The target was an AraC effector-binding domain-containing protein from Thermoproteaceae, possibly a single domain of it: MAKVEIKEVQEVRGFSVVKKVPNRAALTGDLKPNVILVFHGKEGNDMVVEIFTPDPNGDKTLPSATVAATKFSGSAEKVDNAYATLLFWALKEGKSLGTPSREIYTKVDRSQDPPEVEVEVQSPIQ

The starting binder was a nanobody (VHH) of 123 residues: EVQLVESGGGLVQPGGSLTLSCAASGFISNTLLTAWYRQAPGKKRELVAGIFGDGGKYYMDSVKGRFTISRDNAKNSVYLQMNSLRAEDTAVYYCATYRLDFDFRGTTELELWGQGTLVTVSS

Predicted starting complex, target first:
Amino acid sequence: MAKVEIKEVQEVRGFSVVKKVPNRAALTGDLKPNVILVFHGKEGNDMVVEIFTPDPNGDKTLPSATVAATKFSGSAEKVDNAYATLLFWALKEGKSLGTPSREIYTKVDRSQDPPEVEVEVQSPIQ
Amino acid sequence: EVQLVESGGGLVQPGGSLTLSCAASGFISNTLLTAWYRQAPGKKRELVAGIFGDGGKYYMDSVKGRFTISRDNAKNSVYLQMNSLRAEDTAVYYCATYRLDFDFRGTTELELWGQGTLVTVSS
């Protein structure tokens, strides 16, 4: 079973755009090293996703939080498996996970389709 | 609307075996986890076993080695094979399926539950 870590994450400044997309596959083109995807829920059938690029000169901030975090390495289409890891950990530990979740990408290898990624998935602890 | 139905409970002697089924009435997309819980009289509902969408399996220590979870995707069903049953396994057994949904993302919330099936282990 992949490891889950409880950690404090600090406020981060950057630039962002918010997109509404029907599914995860529609976000594949937005993936790049150091991008953070912030999942704000749904409007209708679309996901509301903030695509956040850390930059100290940015006009947006992501707040600090206490999170349950797990690392995933594999195909970008399988990143949701990290949420299964977090969910199962939360059920075992008697914890509740909150929103929004964050996906912090550290590697995006486009020699494959879908790309291979390294990402840390974080969910706030309630 | 998809529903979950548990079956396979009954009365069995200590040391006996039962197979529980959790059948979905239709296809369930984006399943992260299907889990079995049990609730004995006067006790809290407790997690027993789970099977992840990718086929990974988990068991509580109290049932490891005795219970086996499996999935048959063609039948939209998850099974719990229970061997070497003991009196303390007496409970109502429930299945639950969790899906990842972005309205729901990051919260621990059951999406679907069955009605439960009673297992009684008694002489």

The site centred on a helical stretch of the target, from D80 to K92, with a hydrophobic face formed by Y83, A84, L87, F88 and L91. The binder covered it with L32 and L33 of CDR1, framework residue L47, F52 and Y58 of CDR2, and part of CDR3, which also reached target F39, K42 and G98.

Numbering runs sequentially along each chain and follows no antibody scheme, and residues belong to the binder unless marked as the target's. All structures and mutation effects were computed predictions, not measurements.

## Variant 1: L100K/R105Y

L100K/R105Y tied with the starting design in predicted binding. In CDR3, L100 had rested against target D80, which the lysine only grazed. R105 had formed a salt bridge with target D80 while lying near the like-charged target R24. Tyrosine removed both interactions and kept the packing against target F39 and Y83, so losses and gains may have cancelled. The starting design remained the running best.

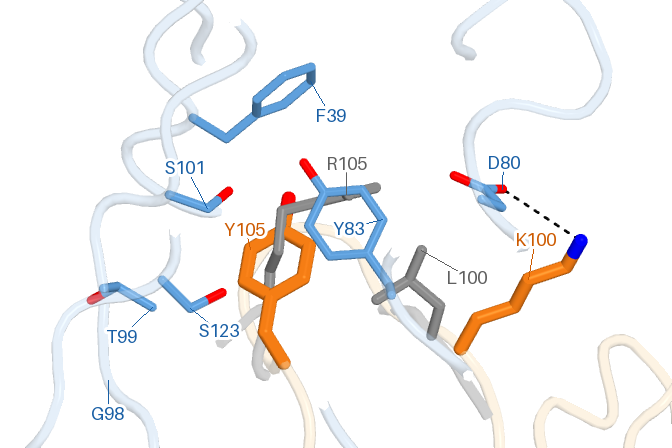
L100K/R105Y near target F39, D80 and Y83, with old side chains in gray, new ones in orange and target residues in blue. In every panel, a dashed line is a polar contact in that particular model; the text follows the consensus of the predictions, so the two can differ.

## Variant 2: L33H/D101K

After L33H/D101K, modelled binding fell below that of the running best. L33 in CDR1 had packed against target L87 and F88, while D101 in CDR3 only brushed target K42. The variant could not be placed reliably, so its contacts were unknown. A polar histidine may suit the hydrophobic patch poorly, and a lysine could repel target K42, but the effects were not separated. Both mutations were dropped.

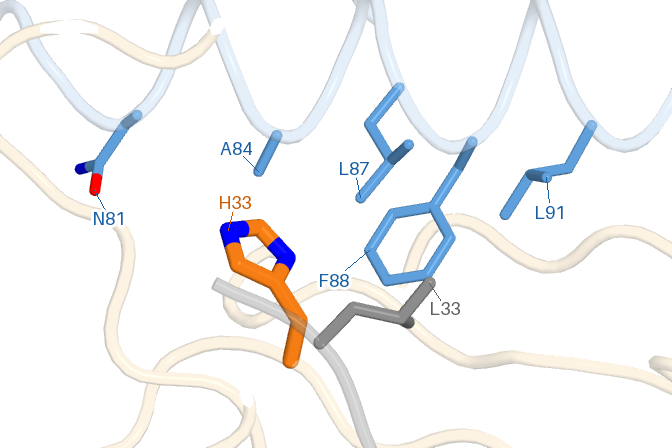
L33H with target A84, L87, F88 and L91.

## Variant 3: L33W

L33W was predicted to leave the binder holding the target less tightly. Again, no dependable pose emerged. Tryptophan is hydrophobic but much bulkier than leucine, which suggests that the space beside target L87 and F88 selects for size and shape as well as nonpolar character. L33 stayed.

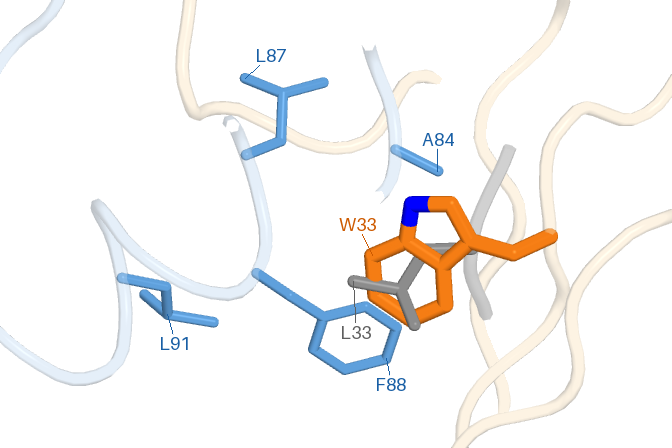
L33W beside target A84, L87, F88 and L91.

## Variant 4: R105H/T107S

With R105H/T107S in CDR3, computed binding was about the same as for the running best. The mutations removed the arginine that paired with target D80 and trimmed a threonine that lightly touched target L97. The pose was too uncertain for contacts to explain the tie, and neither mutation was kept.

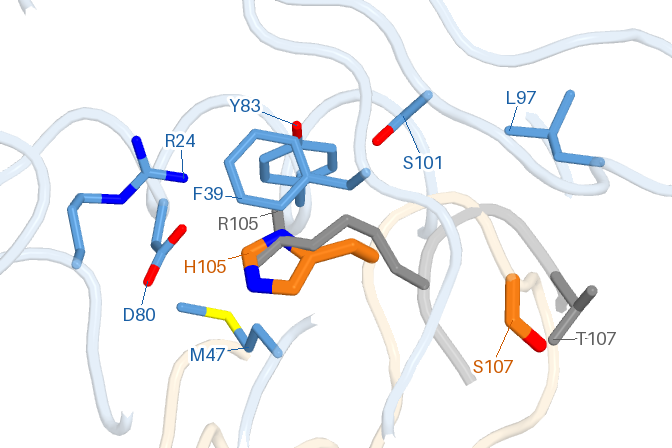
R105H/T107S among target R24, F39, D80, Y83 and L97.

## Variant 5: D103S

Between D103S and the running best, predicted binding was roughly even. D103 in CDR3 had leaned on target K42, whereas serine found no lasting partner. L33 and L47 also lost their packing against target F88. The aspartate apparently contributed little despite its positively charged neighbour, and the serine was not adopted.

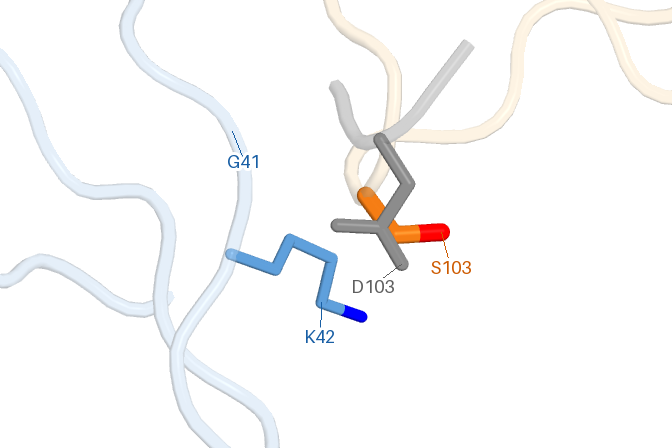
D103S next to target G41 and K42.

## Variant 6: L33D/G106I

Modelled binding moved downward after L33D/G106I, and the complex had no reliable arrangement. Aspartate put a charge where L33 had met target L87 and F88, and burying an unpaired charge is costly. G106 in CDR3 had shared a backbone hydrogen bond with target G98, a geometry that a branched isoleucine might disturb. Either mutation could have been responsible, and both were discarded.

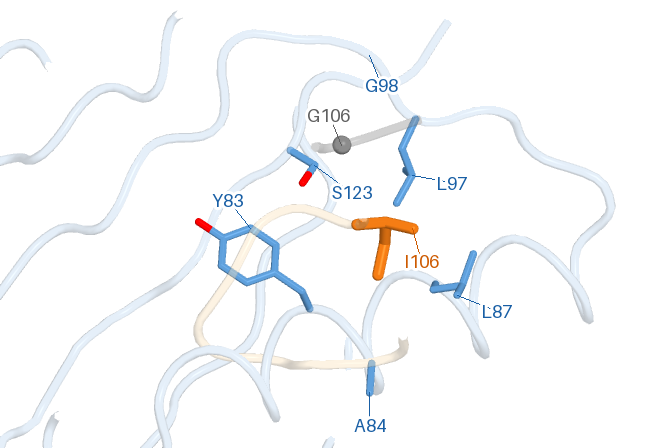
G106I, with the variant laid onto the earlier design's pose, near target Y83, L87, L97 and G98.

## Variant 7: F52L

F52L was expected to make the binder hold the target more tightly. In CDR2, phenylalanine had contacted target A84 and F88, and leucine kept only the former. Nearby, D54 gained packing against target N81, while R105 lost its contact with target F39. The smaller side chain may have let CDR2 settle more comfortably against the helix. This variant became the running best.

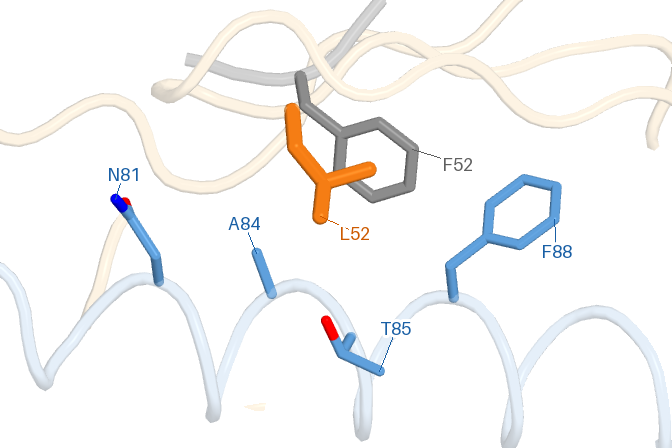
F52L with target N81, A84, T85 and F88.

## Variant 8: F104N/T107F

With F104N/T107F in place, predicted binding stayed close to that of the running best. Within CDR3, position 104 gave up packing against target Y83 for a glancing contact with target T99. Position 107 went from skimming target L87 and L97 to sitting firmly against the former. One hydrophobic contact may simply have replaced another, and the pair was not carried forward.

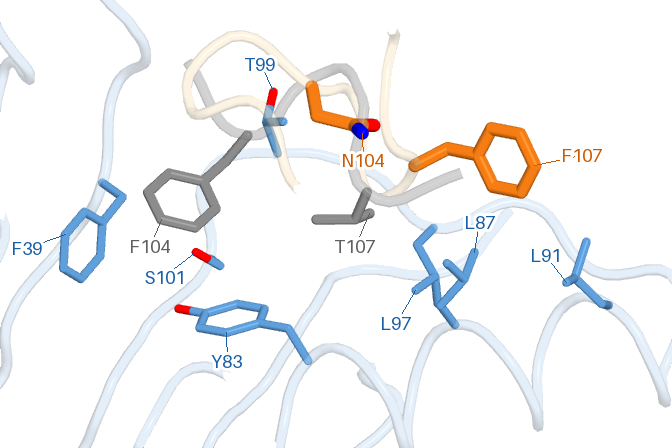
F104N/T107F near target Y83, L87, L97 and T99.

## Variant 9: G53S/F104R

G53S/F104R had a large advantage over the running best in predicted binding. G53 in CDR2 had scarcely reached target N81, and serine now formed a hydrogen bond with it, a natural pairing of hydroxyl and amide. In CDR3, position 104 left target Y83 and lay loosely by target H40 and G41. The whole pose shifted, and L52 gained contact with target F88. The hydrogen bond and the new seating could both have helped, so neither mutation can take sole credit. Both entered the running best.

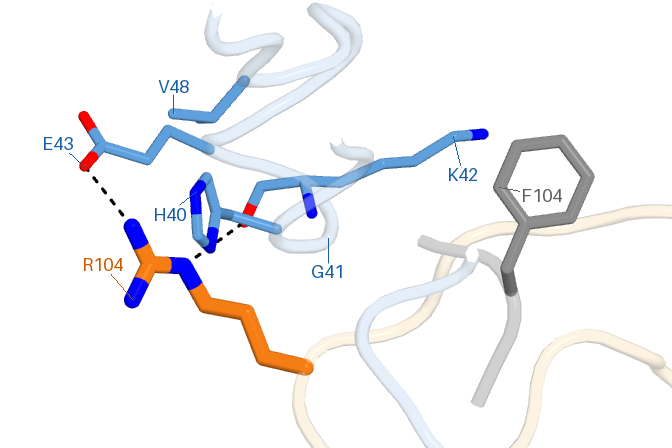
F104R, with the old binder laid onto the new pose, near target H40, G41, K42, E43 and V48.

## Variant 10: D54T

Per the model, binding declined after D54T. Both side chains packed against target N81 from CDR2, so the local contact did not explain the loss. Farther away, framework residues L47 and M60 lost target K92, and Y58 switched from target M1 to target K92. The branched threonine may have altered how this side of the binder sat. D54 was retained.

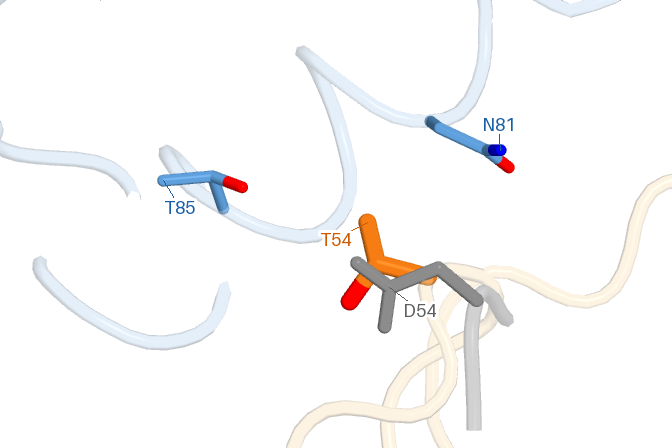
D54T beside target N81 and T85.

## Variant 11: D101E/D103N

D101E/D103N was predicted to tighten binding. D101 had formed a salt bridge with target K42, while the glutamate had no stable contact in this structure. Position 103, previously just within reach of target G41 and T99, gained a main-chain hydrogen bond with target K42. Pairing the CDR3 backbone with this strand may have outweighed the lost salt bridge, although the mutations were not tested separately. Both were carried forward.

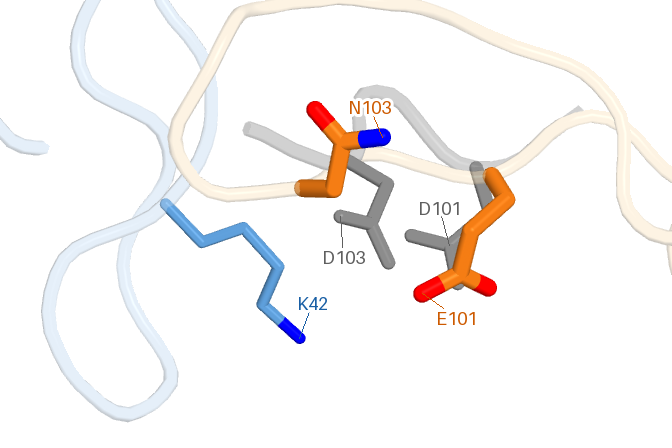
D101E/D103N with target K42.

## Variant 12: E109D

With E109D, computed binding was about level with the running best. E109 in CDR3 had lain against target L87, and the shorter aspartate made no persistent contact. An acidic side chain is an indifferent partner for leucine, so there was probably little to lose. The running best was unchanged.

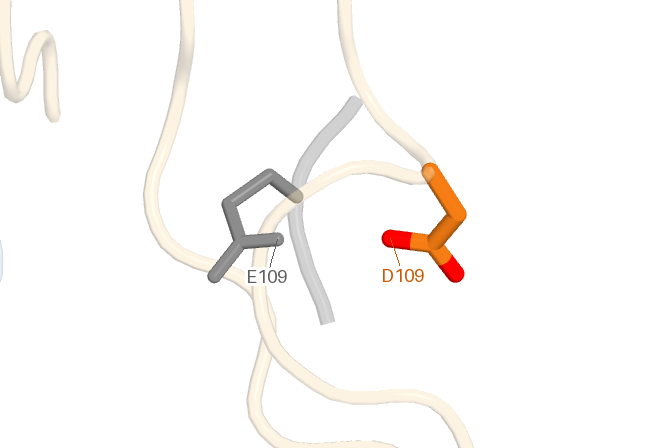
E109D, with the old binder laid onto the new pose.

## Variant 13: T107G/E109A

Set against the running best, T107G/E109A came out ahead in predicted binding. T107 had made only faint contacts with target F39, G98, T99 and S101, and glycine was similarly tenuous near target L97 and T99. Alanine at 109 reduced the packing against target L87 to a light touch. These contacts did not explain the gain, though smaller residues might have eased the bend of CDR3. The pair joined the running best.

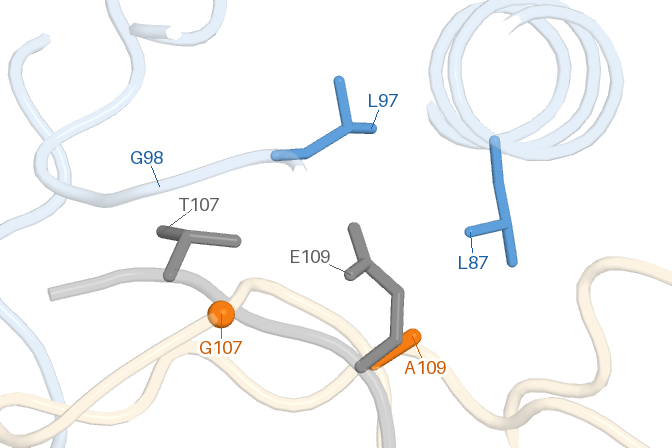
T107G/E109A, with the old binder laid onto the new pose, near target L87, L97 and G98.

## Variant 14: T108I

Modelled binding moved upward after T108I. By this stage, the threonine only skirted target L97, G98 and T99. Isoleucine, similarly branched but larger and nonpolar, packed against target Y83 and L97. Elsewhere in CDR3, F102 gained a backbone hydrogen bond with target K42, and R104 settled against target G41 and V48. A hydrophobic anchor at 108 plausibly steadied the rest of the loop, and the mutation was kept.

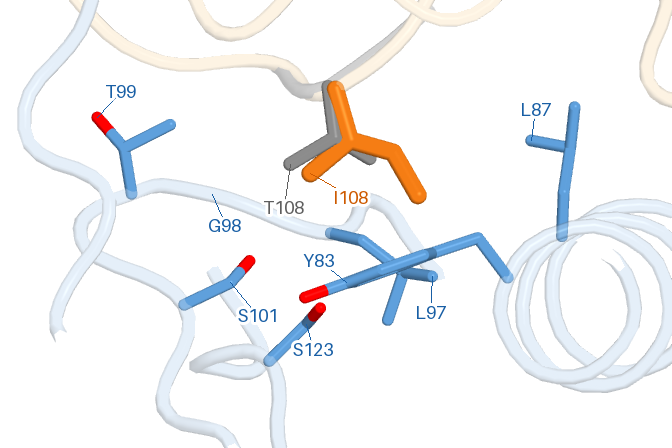
T108I among target Y83, L87, L97, G98 and T99.

## Variant 15: L100Y/E101L

L100Y/E101L was expected to leave the binder far less tightly bound. Tyrosine preserved the packing of L100 against target D80 and Y83 and added hydrogen bonds to target R24 and D80. E101 had by now formed a salt bridge with target K42, which leucine could not replace. L32 traded target L87 for target D80, and F102 left target T99 and S101 for target G41. The lost charge, the bulkier ring or both may have unsettled CDR3, and the added hydrogen bonds did not compensate. Neither mutation was kept.

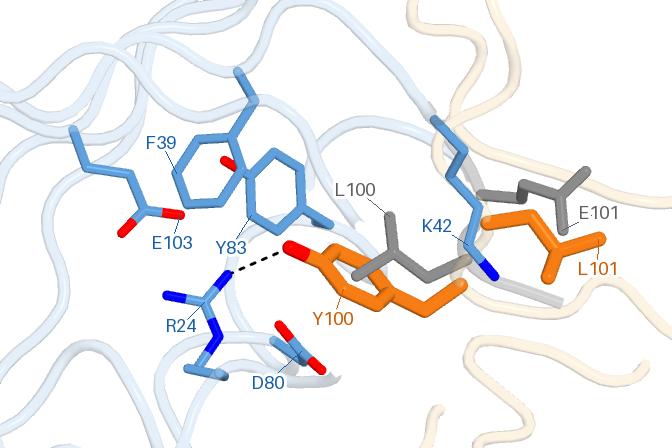
L100Y/E101L with target R24, K42, D80 and Y83.

## Variant 16: Y98T/R104L

With Y98T/R104L in CDR3, predicted binding was far weaker than for the running best. Y98 had covered target L87 and L91, whereas threonine hardly reached the former. R104 had packed against target G41, E43 and V48, with a salt bridge to target E43 and a hydrogen bond to the backbone of target K42. Leucine held none of these.

L32 also lost target L87, and L52 and M60 lost target F88, although I108 and L110 gained contacts on the same helix. With both the helix and the strand affected, this variant alone could not locate the cause. It was set aside.

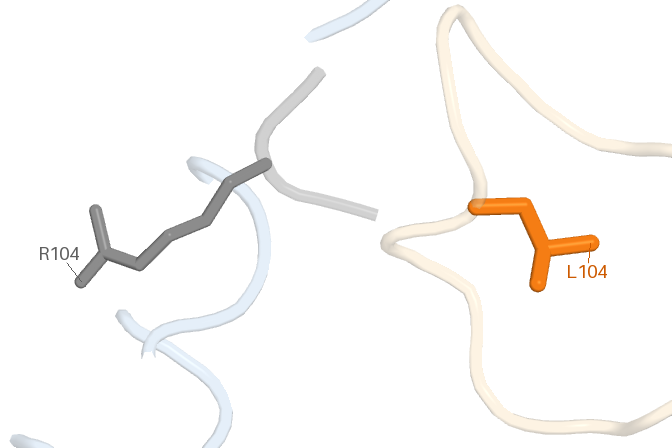
R104L, with the old binder laid onto the new pose.

## Variant 17: R104Y

R104Y against the running best was a tie in predicted binding. Tyrosine made no consistent contact in place of the arginine's network. E101 and F102 also lost their polar bonds to target K42, and F102 lost target T99. The contacts did not explain why this cost so little. The result suggests that R104 was dispensable, and points to Y98T as the likelier cause of the previous loss, although leucine and tyrosine need not behave alike. R104 stayed.

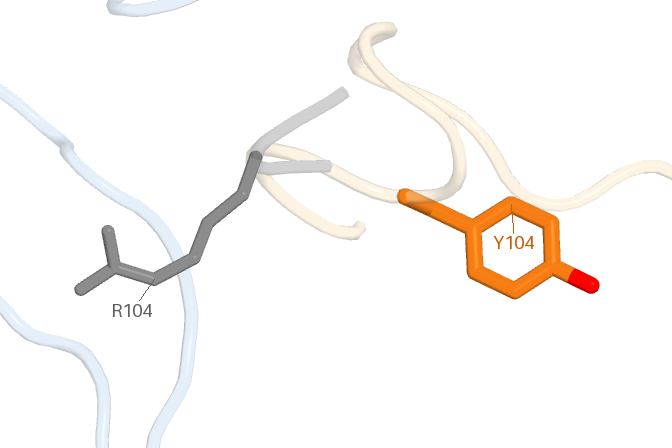
R104Y, with the old binder laid onto the new pose.

## The final design and what the target favors

The overall best was variant 14, carrying F52L/G53S/D101E/D103N/F104R/T107G/T108I/E109A. It had a confidently modelled interface and was predicted to bind far better than the starting design.

Its sequence was: EVQLVESGGGLVQPGGSLTLSCAASGFISNTLLTAWYRQAPGKKRELVAGILSDGGKYYMDSVKGRFTISRDNAKNSVYLQMNSLRAEDTAVYYCATYRLEFNRRGGIALELWGQGTLVTVSS

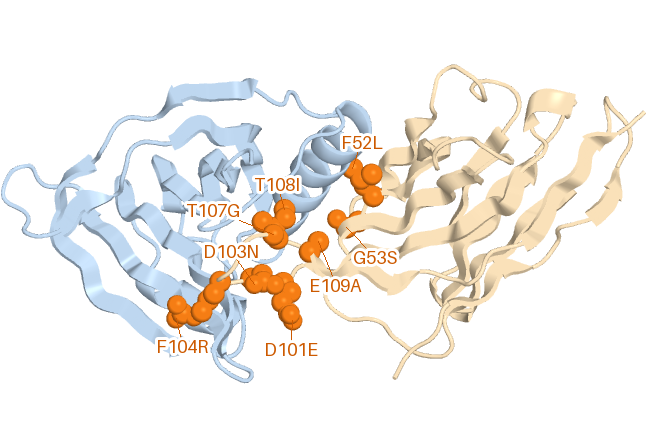
The final complex, with the target in pale blue, the binder in pale orange and side chains that differ from the start as orange spheres.

The predictions favored well-fitted hydrophobic cover for the target's helical face, supplied by binder L32, L33, L47, L52, Y58, M60, Y98 and L100. The clearest evidence came from single mutations: leucine was preferred to phenylalanine at 52, and isoleucine to threonine at 108. Beside target N81, the favored arrangement was polar, with aspartate at 54 and a hydrogen-bonding serine at 53, though the serine was never tested alone.

Along the target's strand from F39 to E43, the best design used CDR3 backbone hydrogen bonding, the aromatic ring of F102 and complementary charges at 101 and 104. The salt bridges appeared less important than the structure implied, since R104Y removed them without a clear predicted penalty. E101 with N103, and the small residues G107 with A109, were favored as pairs.

The predictions argued against tryptophan at 33 and threonine at 54. With less certainty, because the mutations came in pairs, they also disfavored a polar or charged residue at 33, a small side chain at 98, and tyrosine at 100 combined with leucine at 101.